SirA is a Bacillaceae protein that inhibits DNA replication during sporulation. The site considered here comprised one of its helices and the loops and strands nearby.

Target sequence: MRKYDMYIIKELFANFYYGREYFFYHLFKEYETANIKTKKILSKQIDYISSSIPAIQIYKQLIEQLQGRKDFIMNNGMFLVENSRGSVNFKIYPKKCVMQSTGTMDIDMIFMEALRKTEFNFLVVDLDNERFGWIKPMKDHHYLETLSSR

The starting design was a 71-residue helical minibinder: SEEEEYAEEFANSPSLRVSAEEAKRILEINVEKEGLPLDEAKRLYIQAYYSVEEEDREKIRAVGRRLGLVK

The predicted pose of the binder on its target:
């Protein structure tokens, strides 16, 4: 199973840390493993550097791109696509989006391509595999692999 | 507040606006059809209200009242 956390980083911090996005990965990774006291401190830092997810605009784009698919459903605020290639789900939270998938890597691209068509540039984070990258620009479908080779 | 932060972002980003019909549809799908929990639905309502043109905000408020999201 693959899991991606997706954030919109405020422009000031995205610009300041350009080329040093590993800072964001370490912050999110530290939060994942922190005790309750440290999580409270780290959550304030995460909230400070990230934007609230514009749920209306994201819903609009996802519905526009996916509504015609027969393998697409919505349930309890979660988006699901399931077919012979695998399964992928996507959910919007106040400060991040979460995507989980199984099967071939091209099933991940269904939501990533839809999000790429929004005006927002998500930082996509795979905490378990130390992979991260901006959803834009997505030239060769290898954005996570390119950044992780540093 | 969260509402004030969101309003500032949209006041400076007119390209992010949606039509009243789109906002209404998104609220109806998520609240009536998909059963979004009340607290999440109220947050979505606030976003919808500020995502439309000012002249359309009363239309969205009417939808919010009908859906039980605002008094």
């Amino acid at each position: 199973m693959r899991k991606y956390d997706m954030y919109i980083i405020k422009e000031l911090f995205a610009n300041f840390y350009y080329g040093r996005e590993y800072f964001f990965y370490h912050l999110f990774k530290e939060y994942e493993t922190a005790n309750i006291k440290t999580k409270k401190i780290l959550s304030k830092q995460i909230d400070y550097i990230s934007s609230s997810i514009p749920a209306i605009q994201i819903y609009k784009q996802l519905i526009e791109q996916l509504q015609g698919r027969k393998d697409f459903i919505m349930n309890n605020g979660m988006f699901l696509v399931e077919n012979s290639r695998g399964s992928v789900n996507f959910k919007i939270y106040p400060k991040k989006c979460v995507m989980q998938s199984t099967g071939t890597m091209d099933i991940d691209m269904i939501f990533m391509e839809a999000l790429r068509k929004t005006e927002f540039n998500f930082l996509v984070v795979d905490l378990d595999n130390e992979r991260f990258g901006w959803i834009k620009p997505m030239k060769d479908h290898h954005y996570l692999e390119t950044l992780s080779s540093r | 507040s969260e509402e004030e932060e969101y309003a500032e972002e949209f006041a400076n980003s007119p390209s992010l606006r949606v039509s009243a019909e789109e906002a209404k549809r998104i609220l109806e799908i998520n609240v009536e059809k998909e059963g979004l929990p009340l607290d999440e639905a109220k947050r979505l309502y606030i976003q919808a209200y500020y995502s439309v043109e000012e002249e359309d905000r009363e239309k969205i408020r009417a939808v919010g009242r009908r859906l039980g999201l605002v008094k």

All structures and binding effects described here were predicted by computation, not measured in a laboratory. Each variant was built on and compared with the best design so far, called the template. Replacements always refer to the binder, whose second and third helices initially lay against target A55, I56, Y59 and K60, while its first helix met target S52, P54 and Q57.

## Variant 1: Q47L

The replacement Q47L was made, and the predicted outcome was a steep decline in binding. In helix 3, Q47 had hydrogen-bonded to the backbone of target I53 and A55. Leucine's side chain cannot make such bonds, which may explain why the variant had no reliable placement on SirA.

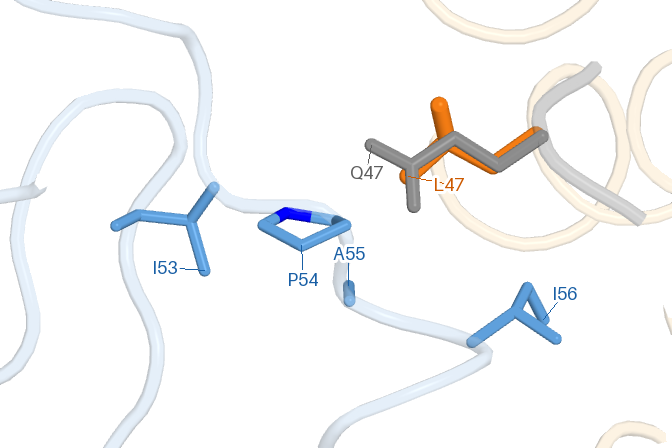
Q47L beside target I53, P54, A55 and I56, with the old side chain gray, the new one orange and target residues blue. These views use one predicted model apiece and draw its polar contacts as dashes; the text follows the consensus of the predictions, so the two can differ.

## Variant 2: S15F

In brief, the prediction for S15F was much worse. The loop residue S15 had hydrogen-bonded to target E119, and with phenylalanine the binding geometry became uncertain. A bulky nonpolar ring was probably a poor neighbour for that carboxylate.

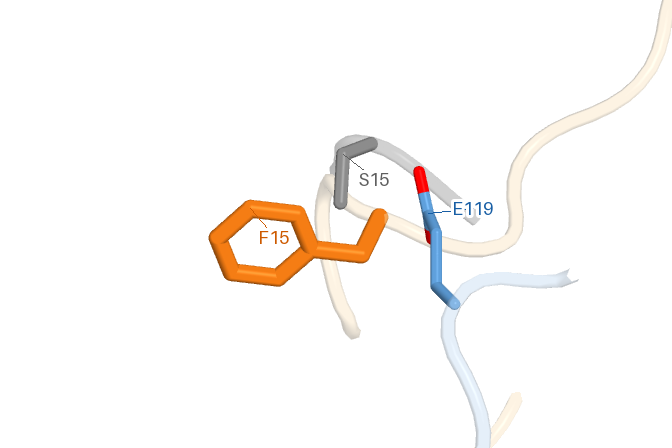
S15F laid onto the template's pose, near target E119.

## Variant 3: I26N

The computed binding call for I26N was a large loss. From helix 2, I26 had nestled against target I56, Y59 and K60. No convincing complex emerged with asparagine, whose polar amide presumably suited this largely hydrocarbon surface badly.

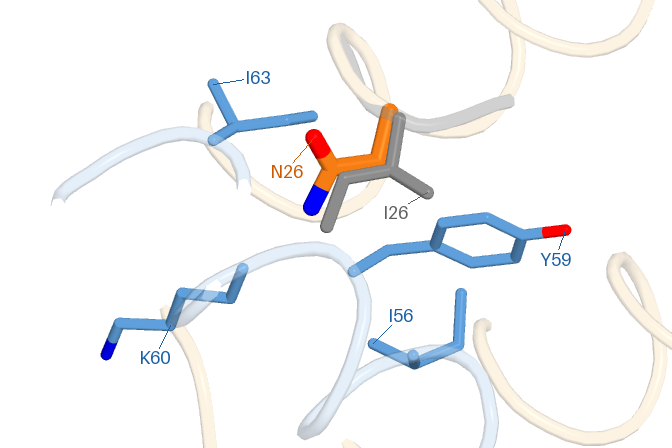
I26N overlaid on the template's pose, with target I56, Y59, K60 and I63.

## Variant 4: V18A

Swapping in V18A left a far weaker predicted binder. V18, in the binder's loop, had rested on target I56, whereas the variant could not be placed with confidence. Trimming valine to a methyl group likely left that hydrophobic residue poorly covered.

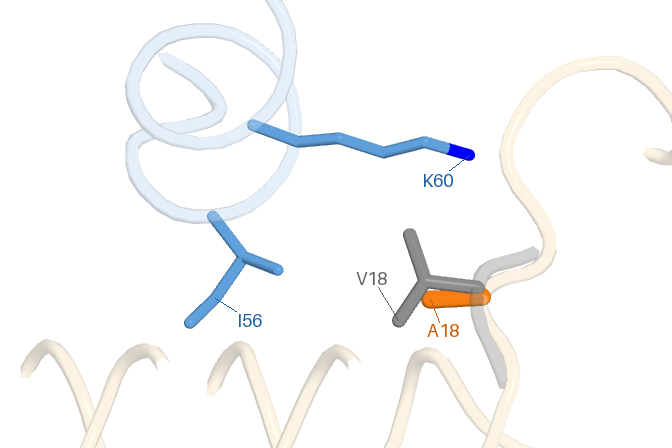
V18A superimposed on the template's pose, beside target I56 and K60.

## Variant 5: R25Q+I26L

The modelled consequence of R25Q+I26L was weakened binding. In helix 2, R25 had hydrogen-bonded to target Q67, and I26 had contacted target I56, Y59 and K60. The variant had no dependable pose; glutamine's shorter reach, leucine's different branching or both could have been responsible.

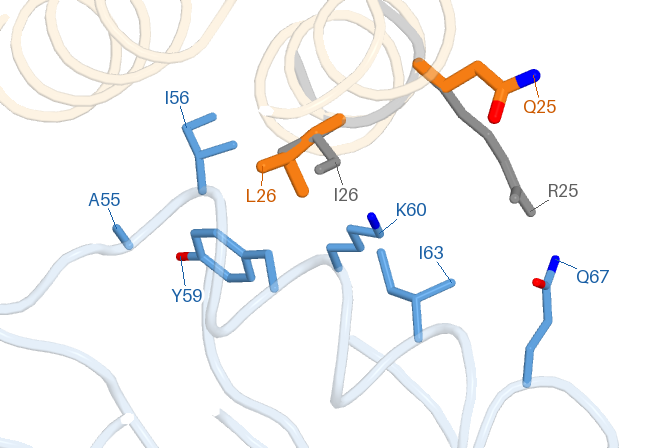
R25Q+I26L laid onto the template's pose, near target I56, Y59, K60 and Q67.

## Variant 6: A48M

With A48M, the binder was expected to bind much less tightly. A48 in helix 3 had sat directly against target I56. Methionine gave no well-defined complex, suggesting that there was too little room for a long side chain, even a hydrophobic one.

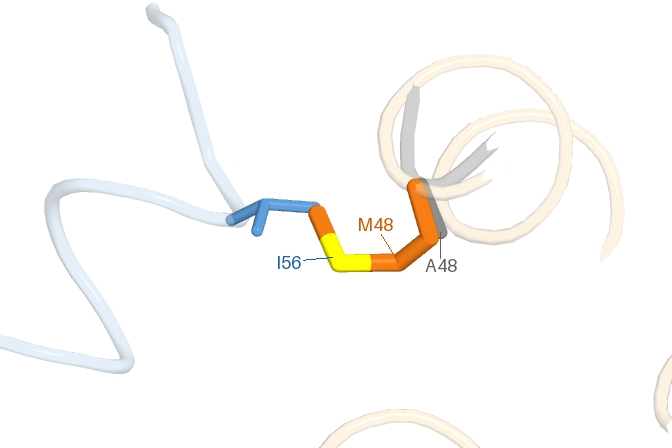
A48M overlaid on the template's pose, next to target I56.

## Variant 7: E22L+S51Y

The pair E22L+S51Y was introduced, and predicted binding declined sharply. E22 in helix 2 had formed a salt bridge with target K60, despite lying near the like-charged target E64, and S51 in helix 3 had hydrogen-bonded to target Q57. The variant's placement was unreliable, perhaps through lost charge pairing or tyrosine's bulk, but neither replacement was tried alone.

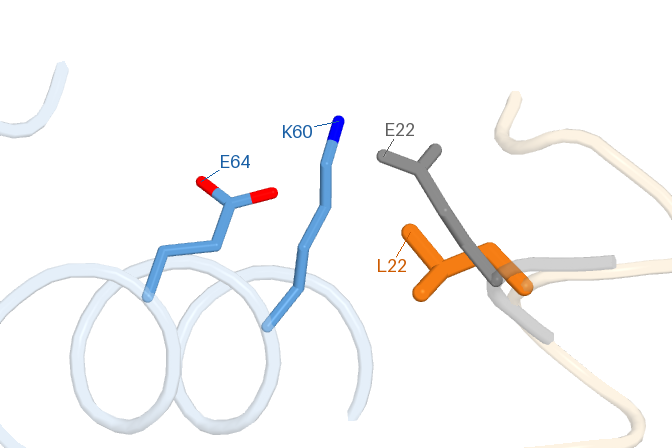
E22L with target K60 and E64.

## Variant 8: E4D+E34A

Summed up briefly, E4D+E34A was predicted to be far better, and it became the template. Binder position 4, in helix 1, had no lasting target contact before or after. In helix 2, E34 had leaned on target M74 and N75; A34 kept the M74 contact and made backbone-to-backbone hydrogen bonds with target N76 and G77.

Elsewhere, binder E9 gained hydrogen bonds to target S52, and binder F10 settled against that serine. Binder L16 lost contact with target E119, and binder S51 lost its bond to target Q57. The small alanine plausibly let the backbones approach, although its effect was not separated from that of E4D.

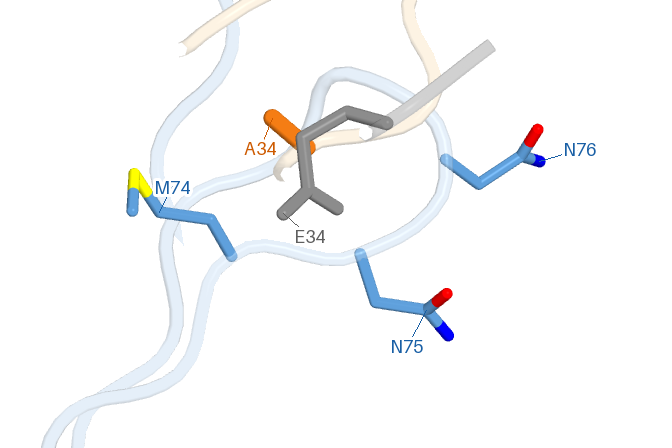
E34A beside target M74, N75 and N76.

## Variant 9: R43M

The predicted call for R43M was a gain, and it was carried forward. R43 in helix 3 had touched target P94, while methionine found no steady partner. Binder E9 and Q47 gained packing against target S52 and I56, respectively, and binder L16 lost its packing against target Q57. Any benefit therefore seemed indirect.

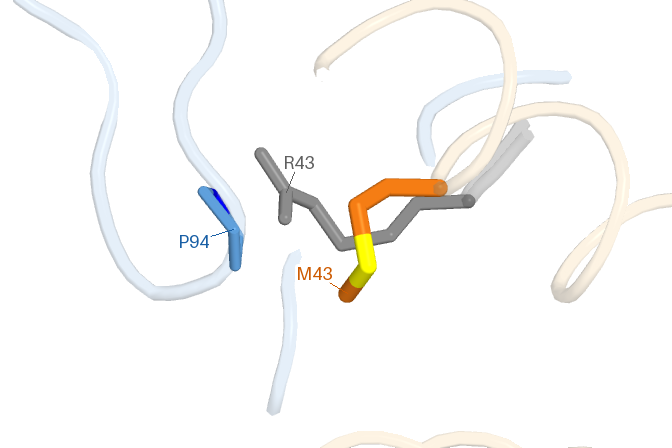
R43M near target P94.

## Variant 10: F10R

Putting in F10R made the design a much weaker binder in the prediction. F10 in helix 1 had pressed against target S52, but arginine only grazed target P54. Binder E9 also lost its hold on S52, though binder L16 regained packing with target Q57. A flexible, charged chain apparently could not stand in for the flat ring.

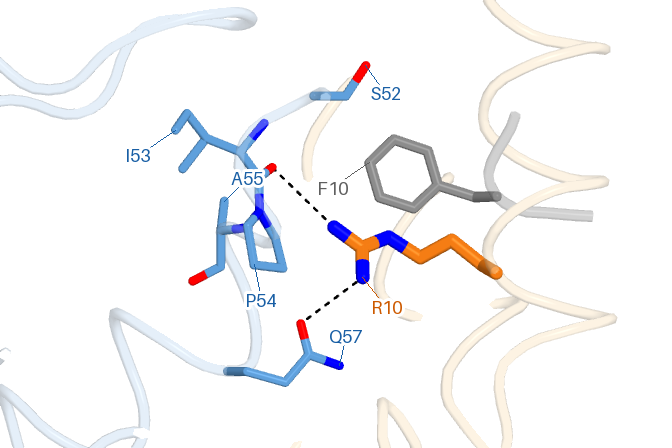
F10R with target S52, I53, P54, A55 and Q57.

## Variant 11: N30K

The computed consequence of N30K was greatly weakened binding. N30 in helix 2 had lain against target Y59, and lysine yielded no trustworthy arrangement. Its length or charge may have been hard to accommodate beside the aromatic ring.

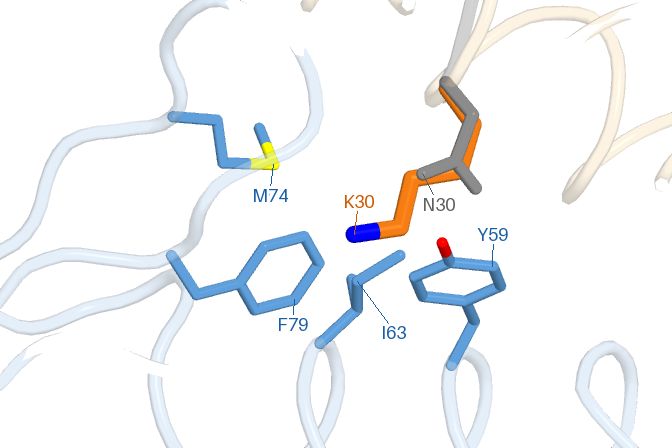
N30K laid onto the template's pose, among target Y59, I63, M74 and F79.

## Variant 12: Q47I

With Q47I, far looser binding was expected. In this template, Q47 had hydrogen-bonded to the backbone of target I53, A55 and I56 while fitting against P54, A55 and I56. Isoleucine, like leucine earlier, left the complex unresolved, reinforcing the inference that the amide mattered.

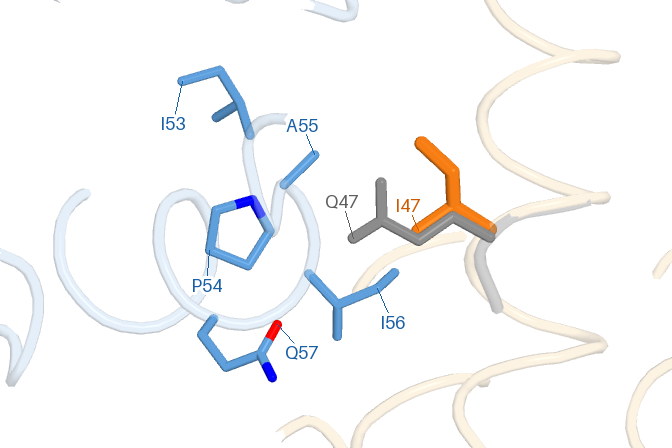
Q47I overlaid on the template's pose, along target I53 through Q57.

## Variant 13: F10T

The binder received F10T, and the modelled outcome was a large decline. Threonine lost the ring's contact with target S52 and made no stable substitute, while binder Q47 stopped packing against target I56. The new side chain was probably too short to span the gap.

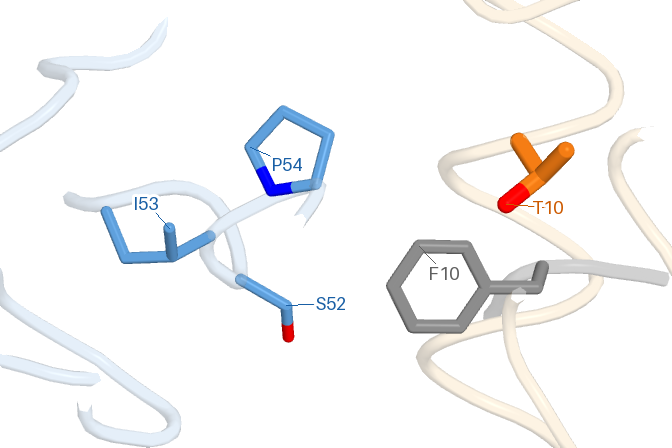
F10T beside target S52, I53 and P54.

## Variant 14: F10S

The short verdict on F10S was much worse predicted binding. Serine likewise failed to keep the contact with target S52, and packing was lost between binder E9 and target S52 and between binder Q47 and target I56. Together, the position 10 variants suggested that phenylalanine's nonpolar bulk also supported nearby contacts.

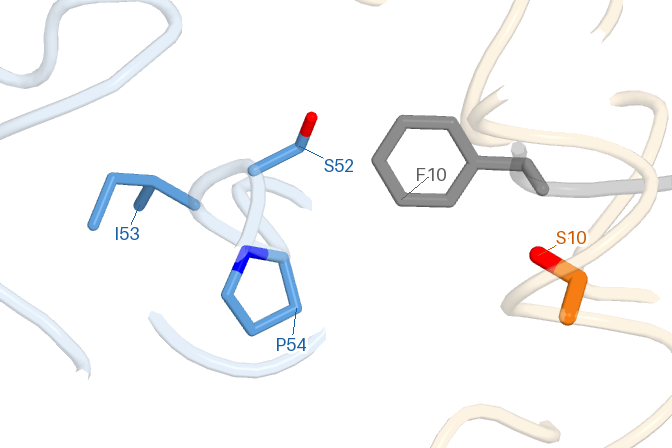
F10S near target S52, I53 and P54.

## Variant 15: I26L

For I26L alone, the computed call was a heavy loss. Isoleucine had fitted against target I56, Y59 and K60, yet its isomer gave no credible pose. Since both are hydrophobic and similar in size, shape appeared to matter here too.

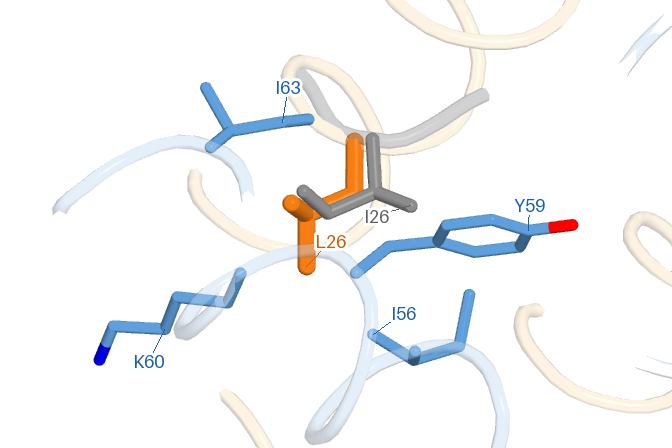
I26L superimposed on the template's pose, with target I56, Y59, K60 and I63.

## Variant 16: N30V

Swapping in N30V produced a stronger predicted binder, which became the template. Valine lay against target Y59 as asparagine had, with no contacts changing elsewhere. A compact nonpolar side chain probably matched the ring better than a polar amide or a long, charged lysine.

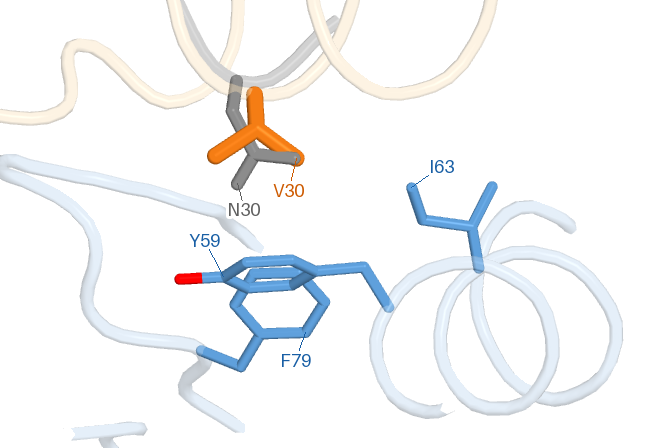
N30V among target Y59, I63 and F79.

## Variant 17: L16Y

The predicted consequence of L16Y was roughly preserved binding, so the template kept leucine. This loop position retained its backbone hydrogen bond to target Q57, but traded contact with target F120 for packing against target S52 and P54 and a bond to the S52 backbone. Binder Y6 also reached target P94, and binder S15 gained a backbone hydrogen bond to target Q57. Gains and losses may have cancelled.

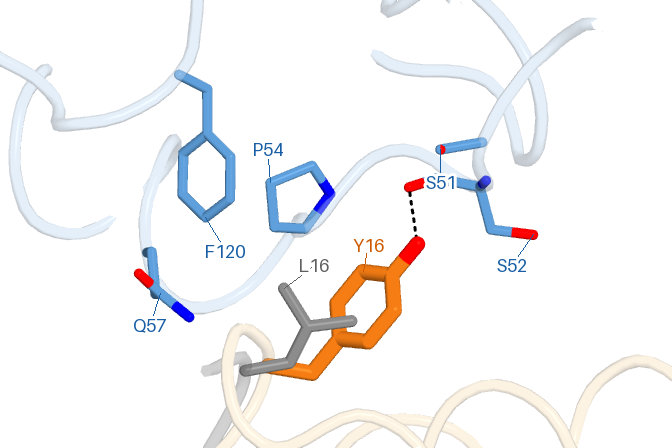
L16Y with target S51, S52, P54, Q57 and F120.

## Variant 18: R25K

With R25K, the binder was expected to bind about as tightly, and the template stayed unchanged. R25 in helix 2 had only brushed target K60 and I63, and lysine made no persistent contact, so there was apparently little to lose.

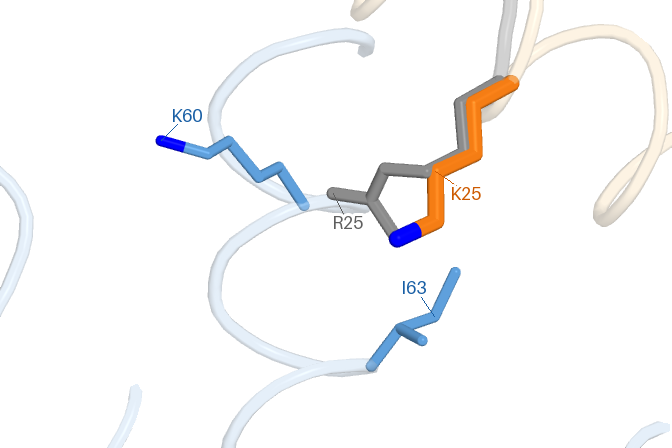
R25K near target K60 and I63.

## The best design and what SirA favored

The best design carried E4D+N30V+E34A+R43M. It had a confidently modelled interface and was predicted to bind far better than the start.

Final sequence: SEEDEYAEEFANSPSLRVSAEEAKRILEIVVEKAGLPLDEAKMLYIQAYYSVEEEDREKIRAVGRRLGLVK

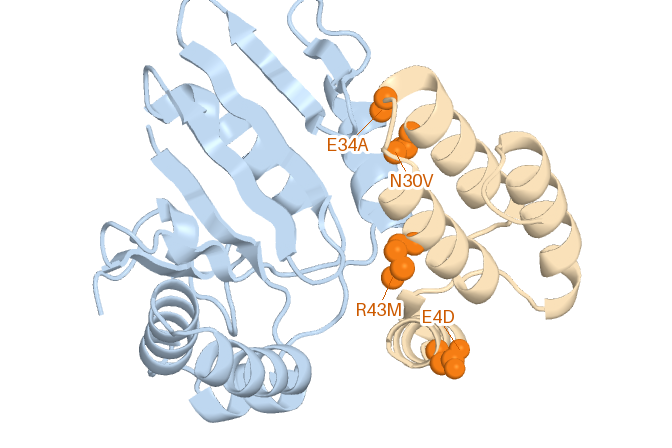
The whole final complex, with the target pale blue, the binder pale orange and side chains that differ from the start as orange spheres.

The predictions favored a closely fitted hydrophobic surface over target I56 and Y59: isoleucine at binder position 26, valine at 18 and 30, and a small alanine at 48, alongside the untested L44. Around it, they favored glutamine at 47 to bond with the target backbone and phenylalanine at 10 against target S52 and P54. Alanine at 34, beside target N76 and G77, and glutamate at 22, opposite target K60, also looked useful, though each was varied only in a pair. Methionine was preferred to arginine at 43 without a clear contact to explain it, while 16 tolerated tyrosine and 25 lysine.

The predictions argued against aliphatic replacements at binder position 47, added bulk at 15 or 48, a smaller side chain at 18, lysine at 30, small polar or charged residues at 10, and even a change of branching at 26.